# A nanobody against an ArsC family protein

The target is an ArsC family protein from Burkholderiaceae, possibly just one domain of it. Its binding site combines helical surface with an acidic loop.

Target sequence: MKTPLTVAQLKTLHRQLGRPLRDMVRDNETEFKDLGLSDPATDETAIYAAIAEHPILLQRPIVVVNDKAAIGRPPESIAALFE

Starting nanobody: QVQLVESGGGLVQAGGSLRLSCAVSGRTRSVFMLGWFRQAPGKEREFVAGIFTYDGSTYVADSAKGRFTISRDNAKNSVYLQMDSLKPEDTALYYCAASRNVNKRLIYNAKAYAYWGQGTQVTVSS

This is the structural model for those sequences.
């Protein structure tokens, strides 16, 4: 199992992604509902903390190139990183 | 599995102070919300104060604002309730509670807390 990202690392990834933070969150995991993340008013600090403690919540795959990131869903979305 | 043990209750004169402690053990990294509740005889359990572990934000019930302060020592996995200017109306059994929920709207709601201590009695005499 890969080492969980820290809150600081998740914030960096979010900035590199340039998308709403919830795009980084898997909403089909049991943890998503159990931790109360379904409430859209949940603030960003809570989301970072939840992912850091429950890494299964992190959306995958995410590819980082030259300080820019993309979610590979669908896989062709990554192509923009190489332009 | 989270265990909570309260201490620091007792008998105090009106206008006095007490500091309650709650030792939190077990799976403490999954705890995102910690709260103090109280229950006087014949009354419903009511929220007193709460704290979120992930950003340290605190909330205090209107009846306790300006008199009670919640704080947390992350290194010791402990949460504290400093109670000043105590009144006879503060007499109650005080409970520490914990939740895995991250939602700040739920800090006041006892139903959101899955883990409870057995309570510590605070009695304020006139």
């Amino acid at each position: 199992m890969k080492t969980p990202l820290t809150v600081a690392q998740l914030k960096t990834l979010h900035r590199q992604l340039g998308r709403p933070l919830r795009d980084m969150v898997r909403d089909n995991e049991t943890e998503f509902k159990d931790l109360g993340l379904s409430d859209p008013a949940t603030d960003e600090t809570a989301i970072y903390a939840a992912i850091a403690e429950h890494p299964i919540l992190l959306q995958r795959p995410i590819v980082v190139v030259n300080d820019k990131a993309a979610i590979g869903r669908p896989p062709e979305s990554i192509a923009a990183l190489f332009e | 599995q989270v265990q909570l043990v309260e201490s620091g209750g007792g008998l105090v004169q009106a206008g006095g102070s007490l500091r309650l402690s709650c030792a939190v053990s077990g799976r403490t990294r999954s705890v995102f919300m910690l709260g103090w509740f109280r229950q006087a005889p014949g009354k419903e359990r009511e929220f007193v104060a709460g704290i979120f572990t992930y950003d340290g934000s605190t909330y205090v019930a209107d009846s306790a604002k300006g008199r009670f302060t919640i704080s947390r020592d992350n290194a010791k996995n402990s949460v504290y309730l400093q109670m000043d200017s105590l009144k006879p109306e503060d007499t109650a059994l005080y409970y520490c509670a914990a939740s895995r929920n991250v939602n700040k709207r739920l800090i006041y709601n006892a139903k959101a807390y899955a883990y409870w201590g057995q309570g510590t009695q605070v009695t304020v005499s006139s």

Numbering runs sequentially along each chain, without an antibody scheme. All structures and binding effects here are model predictions, so experiments might disagree.

Initially, the nanobody's Arg29 and Phe32 (CDR1) and Tyr54 (CDR2) meet the target's helices, while CDR3 reaches toward the target's Leu35, Asp39 and Asp43. Each step mutates the incumbent, the best design so far.

## The helical face and the acidic loop

Q: Does the F32W/N103H variant bind more tightly than the starting design?

A: No, less tightly, the model predicts. The binder's Phe32 lies against the target's Leu35, Ala49, Glu53 and His54, and its Asn103 hydrogen-bonds to target Asp39. Either larger replacement might crowd the site, but the variant's placement is uncertain.

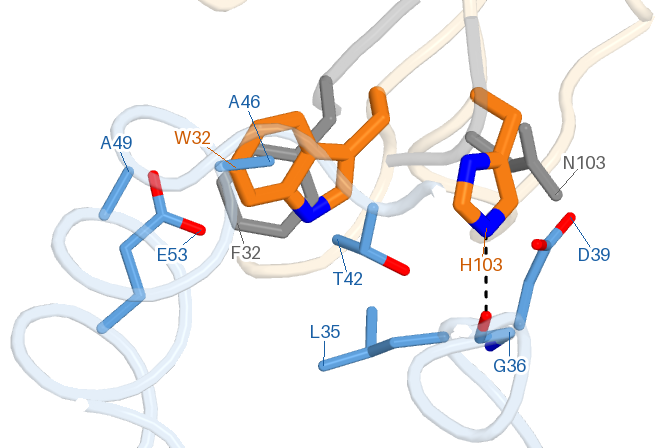
F32W/N103H near target Leu35, Asp39 and Ala49, with old side chains gray, new ones orange and target residues blue. Only one of the repeated predictions is pictured each time, with dashes for its possible hydrogen bonds; only those that persist from model to model count as bonds in the text.

Q: Does F32Y/Y54V/K104L weaken or strengthen the binder's grip?

A: It is predicted to weaken it greatly. Valine removes the ring covering the target's Thr45, Ala46 and Ala49, leucine cannot keep the salt bridge to target Asp43, and tyrosine adds a hydroxyl at binder position 32. No reliable complex emerges to apportion blame.

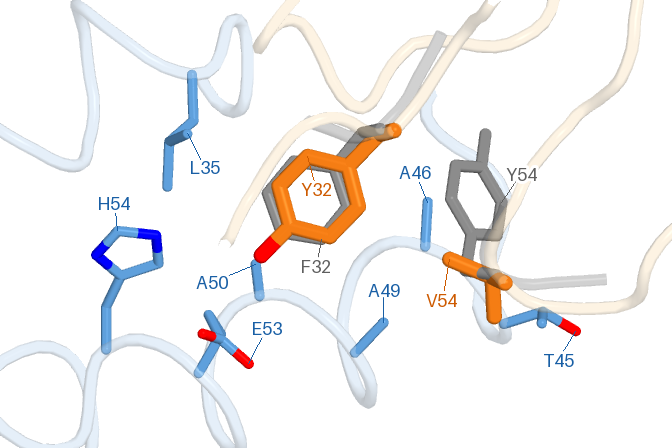
F32Y/Y54V near target Leu35, Thr45 and Ala49.

Q: True or false: F52L/N103S strengthens binding.

A: True, predicted binding improves, and both mutations carry forward. Serine keeps the hydrogen bond to target Asp39, while binder position 52 makes no lasting contact before or after. The binder's Val102 gains target Leu37, but its Arg29 loses a salt bridge to target Glu53 and its Phe32 leaves target Leu35. These contacts don't clearly explain the gain.

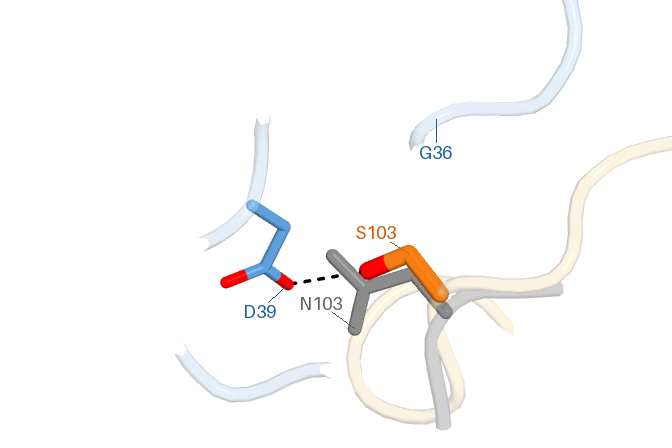
N103S near target Gly36 and Asp39.

Q: Would Y54L/D55E/R100F help or hurt the interaction?

A: Hurt, badly, in the prediction. Leucine replaces the flat CDR2 ring, glutamate keeps a negative charge where the binder already sits near target Asp43, and phenylalanine replaces the arginine resting on target Leu35. Poorer shape and charge matching are plausible, though the binding geometry is unresolved.

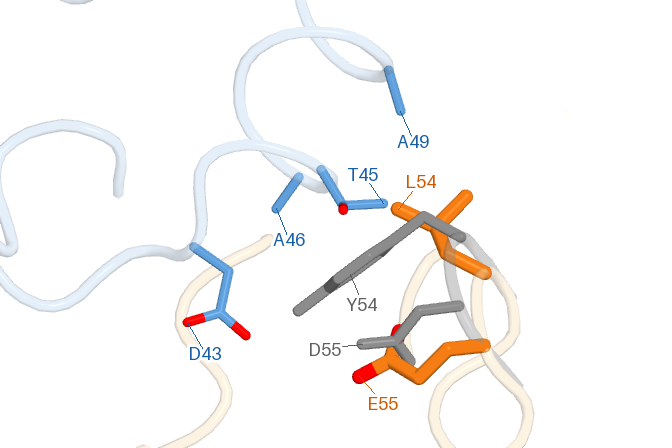
Y54L/D55E near target Asp43, Thr45 and Ala49.

## Close fits around the target's alanines

Q: Does Y54F/V102L make the binder stickier?

A: No, it is modelled as far less sticky. The binder's Val102 touches the target's Leu37 and Ala46 and forms a backbone hydrogen bond with target Leu35. Leucine may fit poorly there, or the binder's Tyr54 may need its hydroxyl; the model cannot settle on an arrangement.

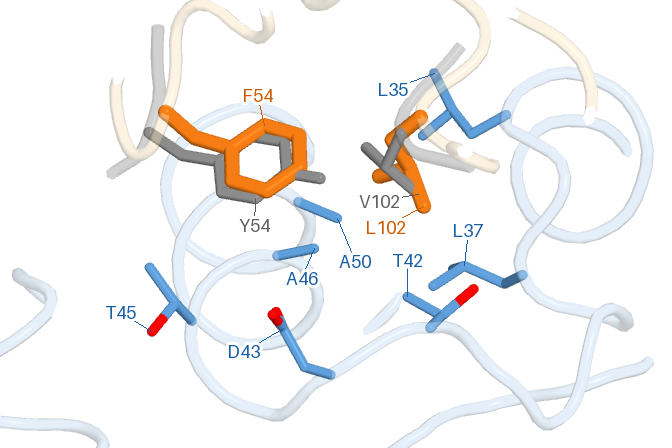
Y54F/V102L near target Leu37, Thr45 and Ala46.

Q: Does F32E/Y54N outperform the incumbent?

A: No, it is expected to underperform severely, and its position is unclear. Both binder rings flanking target Ala49 become polar side chains. That probably sacrifices hydrophobic burial, and the new glutamate may repel target Glu53.

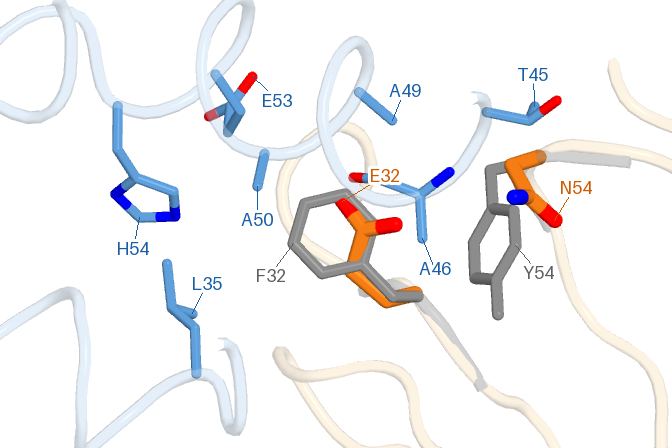
F32E/Y54N laid onto the earlier design's pose, near target Ala46, Ala49 and Glu53.

Q: Does R29K/V102A/R105K bind more tightly than the incumbent?

A: No, far less tightly, by prediction. The binder's Ala102 keeps the backbone hydrogen bond but no longer reaches target Leu37 or Ala46, and its Lys105 only grazes target Asp39, losing the salt bridge. Binder Lys29 settles against target Glu53, while binder Phe32 trades target Glu53 and His54 for Ala50. Even conservative swaps can apparently loosen an interface.

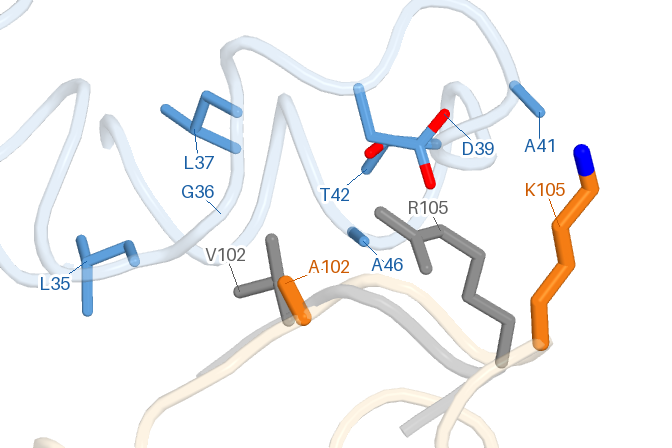
V102A/R105K near target Leu37, Asp39 and Ala46.

## CDR3 and its neighbours

Q: Does V31L/S103N/K104R weaken or strengthen the grip?

A: It strengthens the computed grip, and this becomes the incumbent. The binder's restored Asn103 hydrogen-bonds to the target's Gly36 backbone and Thr42, instead of Asp39; an amide can both donate and accept. Binder Arg104 keeps the bridge to target Asp43, and position 31 still makes no stable contact.

Elsewhere, the binder's Arg29 regains its bridge to target Glu53, its Phe32 and Val102 meet target Leu35 (Val102 leaving Leu37), and its Asp55 no longer crowds target Asp43. No single mutation can take the credit.

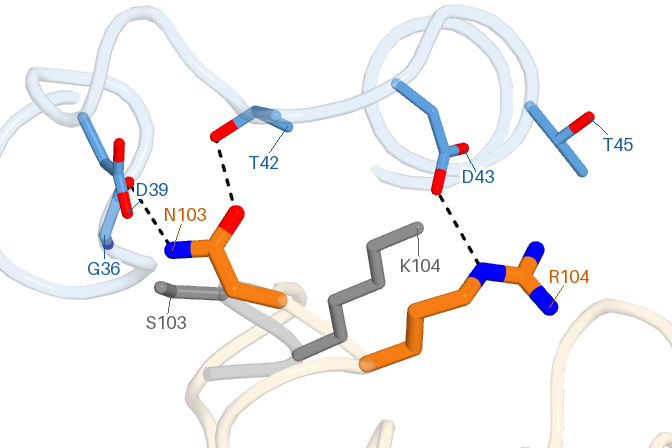
S103N/K104R near target Gly36, Thr42 and Asp43.

Q: True or false: R29K/N103K/R104W strengthens binding.

A: False; predicted binding gets much weaker, with no trustworthy placement. Tryptophan cannot form a salt bridge with target Asp43, and lysines replace the binder's partners for target Glu53, Gly36 and Thr42. Positive charge alone probably cannot reproduce those geometries.

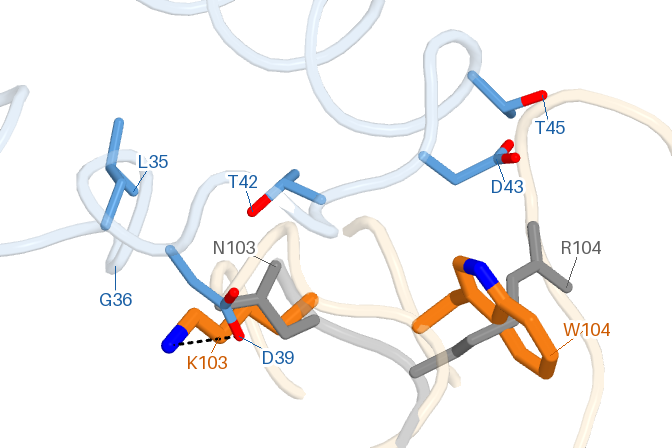
N103K/R104W near target Gly36, Thr42 and Asp43.

Q: Would Y54T/N101Y help or hurt?

A: Hurt, considerably, the model suggests. Threonine offers the target's Thr45, Ala46 and Ala49 less surface, while tyrosine adds bulk where the binder's Asn101 only brushes target Leu35 and Gly36. Either could matter, and the new contacts are unknown.

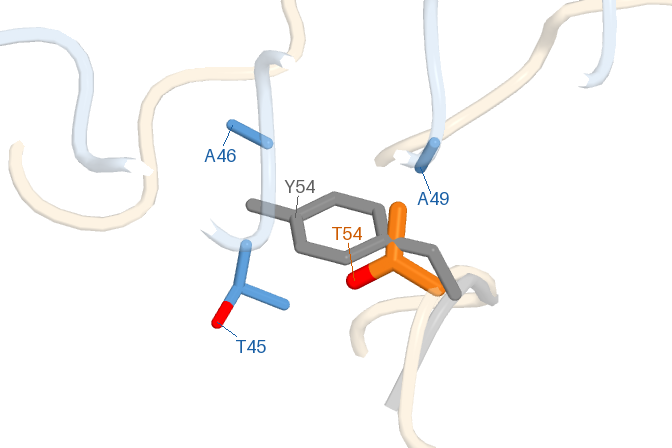
Y54T near target Thr45, Ala46 and Ala49.

Q: Does F32G/Y54K/N101E make the binder stickier?

A: No, it is predicted to be much less sticky, without a definite binding mode. Glycine removes the side chain against target Leu35 and Ala49, lysine brings charge to a largely nonpolar patch, and glutamate approaches an already acidic region. Lost burial is a likely contributor.

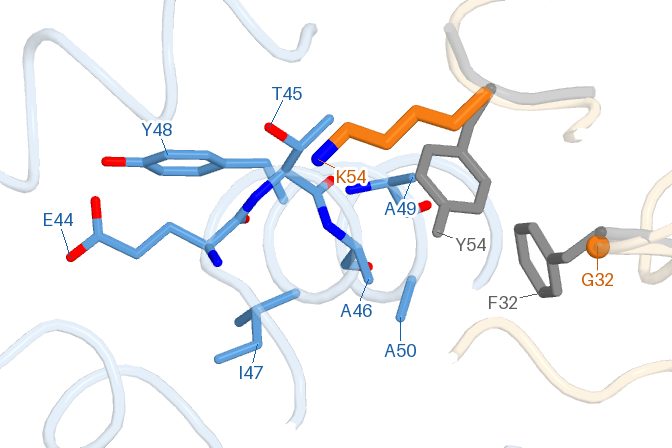
F32G/Y54K laid onto the earlier design's pose, near target Thr45, Ala46 and Ala49.

Q: Does R100N/N101F outperform the incumbent?

A: No, its computed binding falls far behind. The binder's long Arg100 leans on target Leu35, which asparagine may not reach, and phenylalanine may crowd target Gly36. The modelled complex is too uncertain to confirm either.

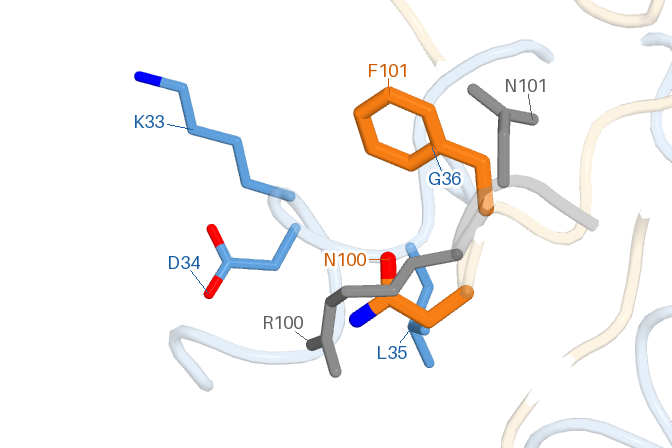
R100N/N101F near target Asp34, Leu35 and Gly36.

Q: Does F32Y/R100S/R104P bind more tightly than the incumbent?

A: No, predicted binding is far looser and the orientation doubtful. Both binder arginines go, presumably along with their contacts to target Leu35 and Asp43. Proline may also distort CDR3, so the hydroxyl added at binder position 32 cannot be judged separately.

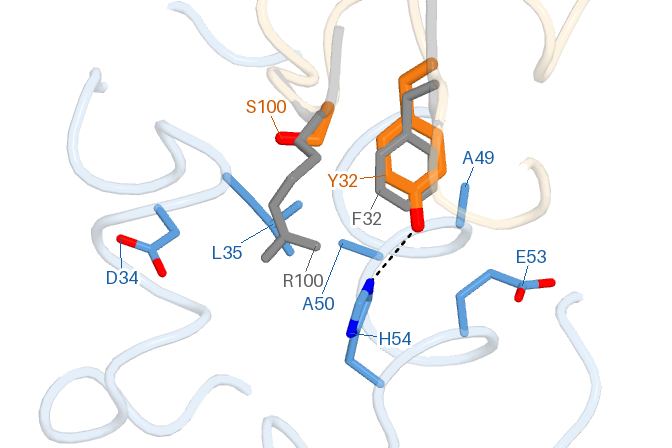
F32Y/R100S near target Leu35, Ala49 and Glu53.

Q: Does N103M/R105T weaken or strengthen the grip?

A: It weakens the modelled grip sharply, leaving no dependable structure. Methionine cannot reproduce the amide's hydrogen bonds to target Gly36 and Thr42, and threonine may be too short to reach target Asp39.

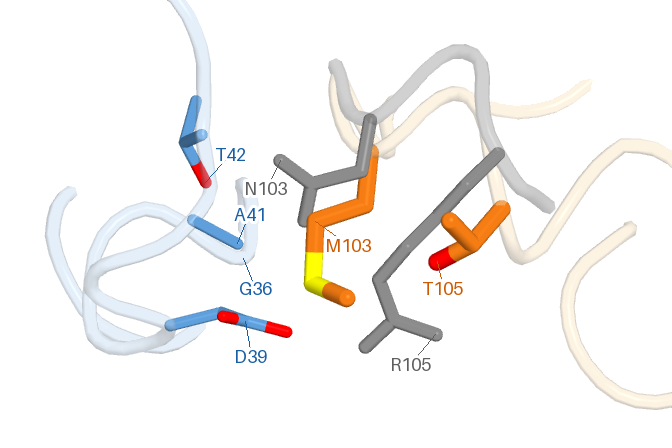
N103M/R105T near target Gly36, Asp39 and Thr42.

Q: True or false: Y54H/N101A strengthens binding.

A: False; binding is expected to be much weaker. Histidine offers the target's Thr45, Ala46 and Ala49 a smaller, more polar ring, and alanine removes the amide beside target Gly36. That amide might help shape CDR3, but the variant cannot be placed securely.

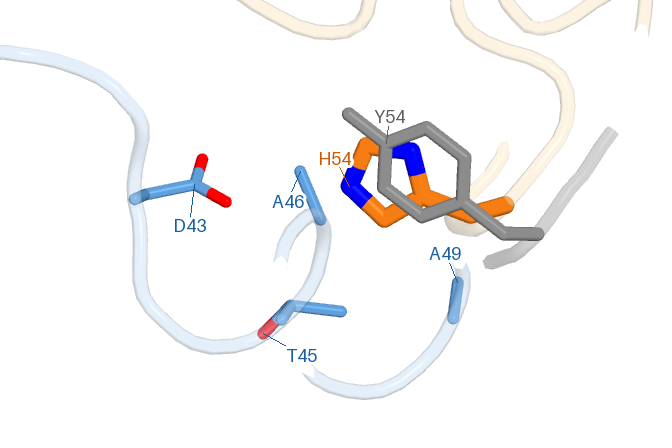
Y54H near target Thr45, Ala46 and Ala49.

Q: Would V102Y/N103S help or hurt?

A: Hurt, substantially, according to the prediction. The binder's Tyr102 keeps valine's contacts and spreads to the target's Leu37, Ala49, Ala50 and His54, but binder Phe32 loses target Leu35, Ala49 and His54. Serine swaps the hydrogen bonds to target Gly36 and Thr42 for one to Asp39. Since serine was tolerated earlier, the likelier problem is tyrosine displacing its neighbour.

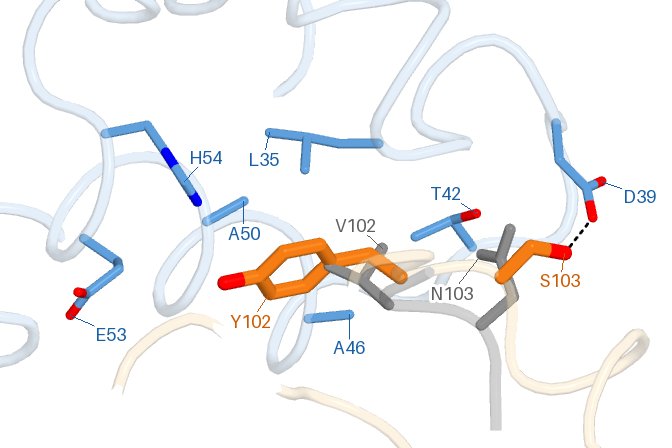
V102Y/N103S near target Leu35, Asp39 and His54.

## The rim and centre of the interface

Q: Does R105H/Y108R make the binder stickier?

A: Yes, stickier in the model, and both mutations are kept. The binder's His105 replaces the salt bridge to target Asp39 with a hydrogen bond, while its position 108 has no persistent contact either way. Arginine there might complement the acidic site from a distance, but the contacts leave the gain unexplained.

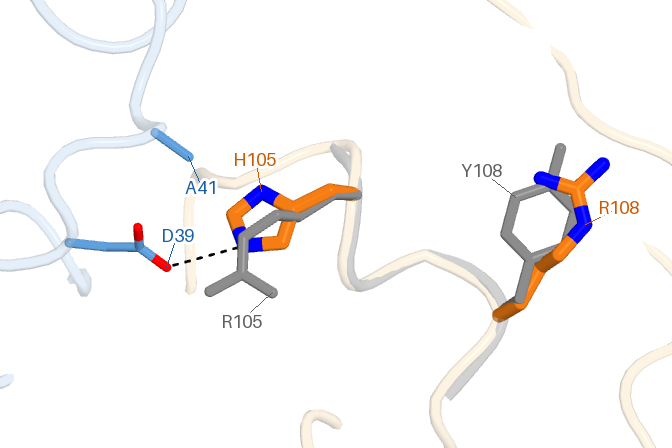
R105H/Y108R with target Asp39 and Ala41.

Q: Does R29S/D55Y outperform the incumbent?

A: No, it is predicted to underperform. The binder's Tyr55 rests on target Thr45, which aspartate only skimmed, but its Ser29 hardly reaches target Glu53. The lost salt bridge may outweigh the added packing.

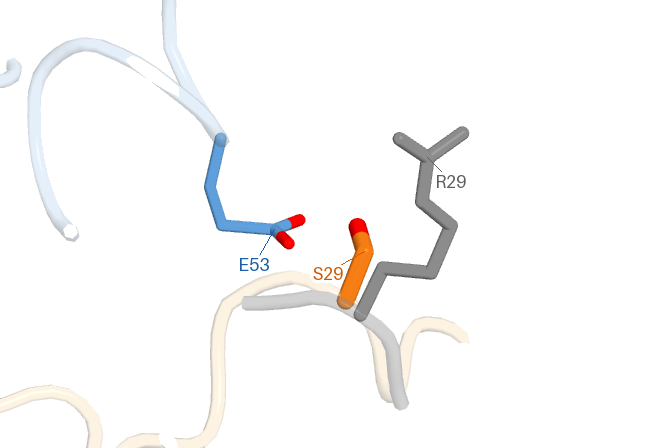
R29S near target Glu53.

Q: Does F32L/Y54F bind more tightly than the incumbent?

A: No, far less tightly, the model predicts, and its placement is unreliable. The binder loses the ring against target Leu35 and His54, and the hydroxyl from the ring over target Thr45. Both replacements are hydrophobic, suggesting that hydrophobicity alone is insufficient.

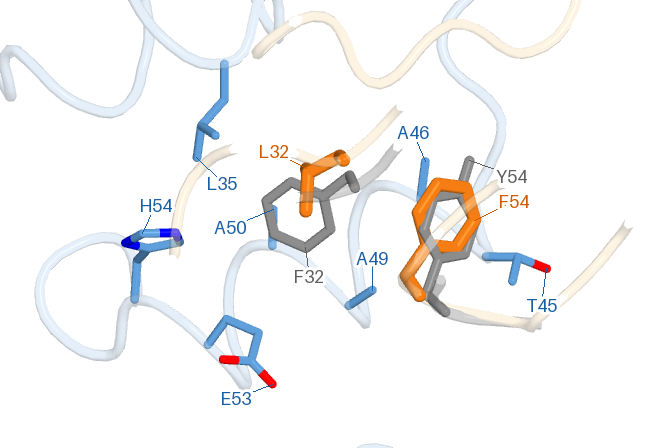
F32L/Y54F near target Leu35, Thr45 and Ala49.

## What this target wants

The best design carries V31L/F52L/K104R/R105H/Y108R, with Asn103 back as it began. Its predicted binding is far better than the start's, with moderate confidence in the interface.

Final nanobody: QVQLVESGGGLVQAGGSLRLSCAVSGRTRSLFMLGWFRQAPGKEREFVAGILTYDGSTYVADSAKGRFTISRDNAKNSVYLQMDSLKPEDTALYYCAASRNVNRHLIRNAKAYAYWGQGTQVTVSS

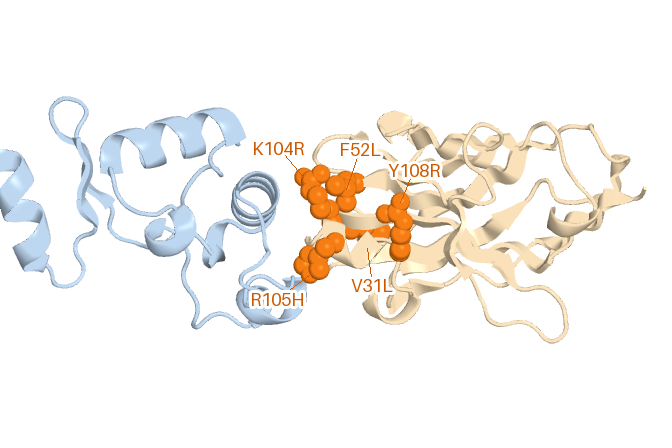
The final complex, with the target pale blue, the binder pale orange and side chains that differ from the start as orange spheres.

The predictions favor the binder's Phe32 and Tyr54 as flat rings over the target's Leu35 and alanine-rich helix. They favor compact Val102, touching target Leu35 and Ala46 while hydrogen-bonding through its backbone.

Around that core, they favor binder arginines at 29, 100 and 104, which in the final model pair with the target's Glu53, Asp34 and Asp43 respectively. The acidic loop also suits hydrogen-bonding side chains: binder Asn103 for target Gly36 and Thr42, and binder His105 for target Asp39.

The predictions argue against replacing either ring, resizing Val102, changing Asn101 or stripping out those arginines. Because every step combines mutations, these preferences remain inferences about individual positions.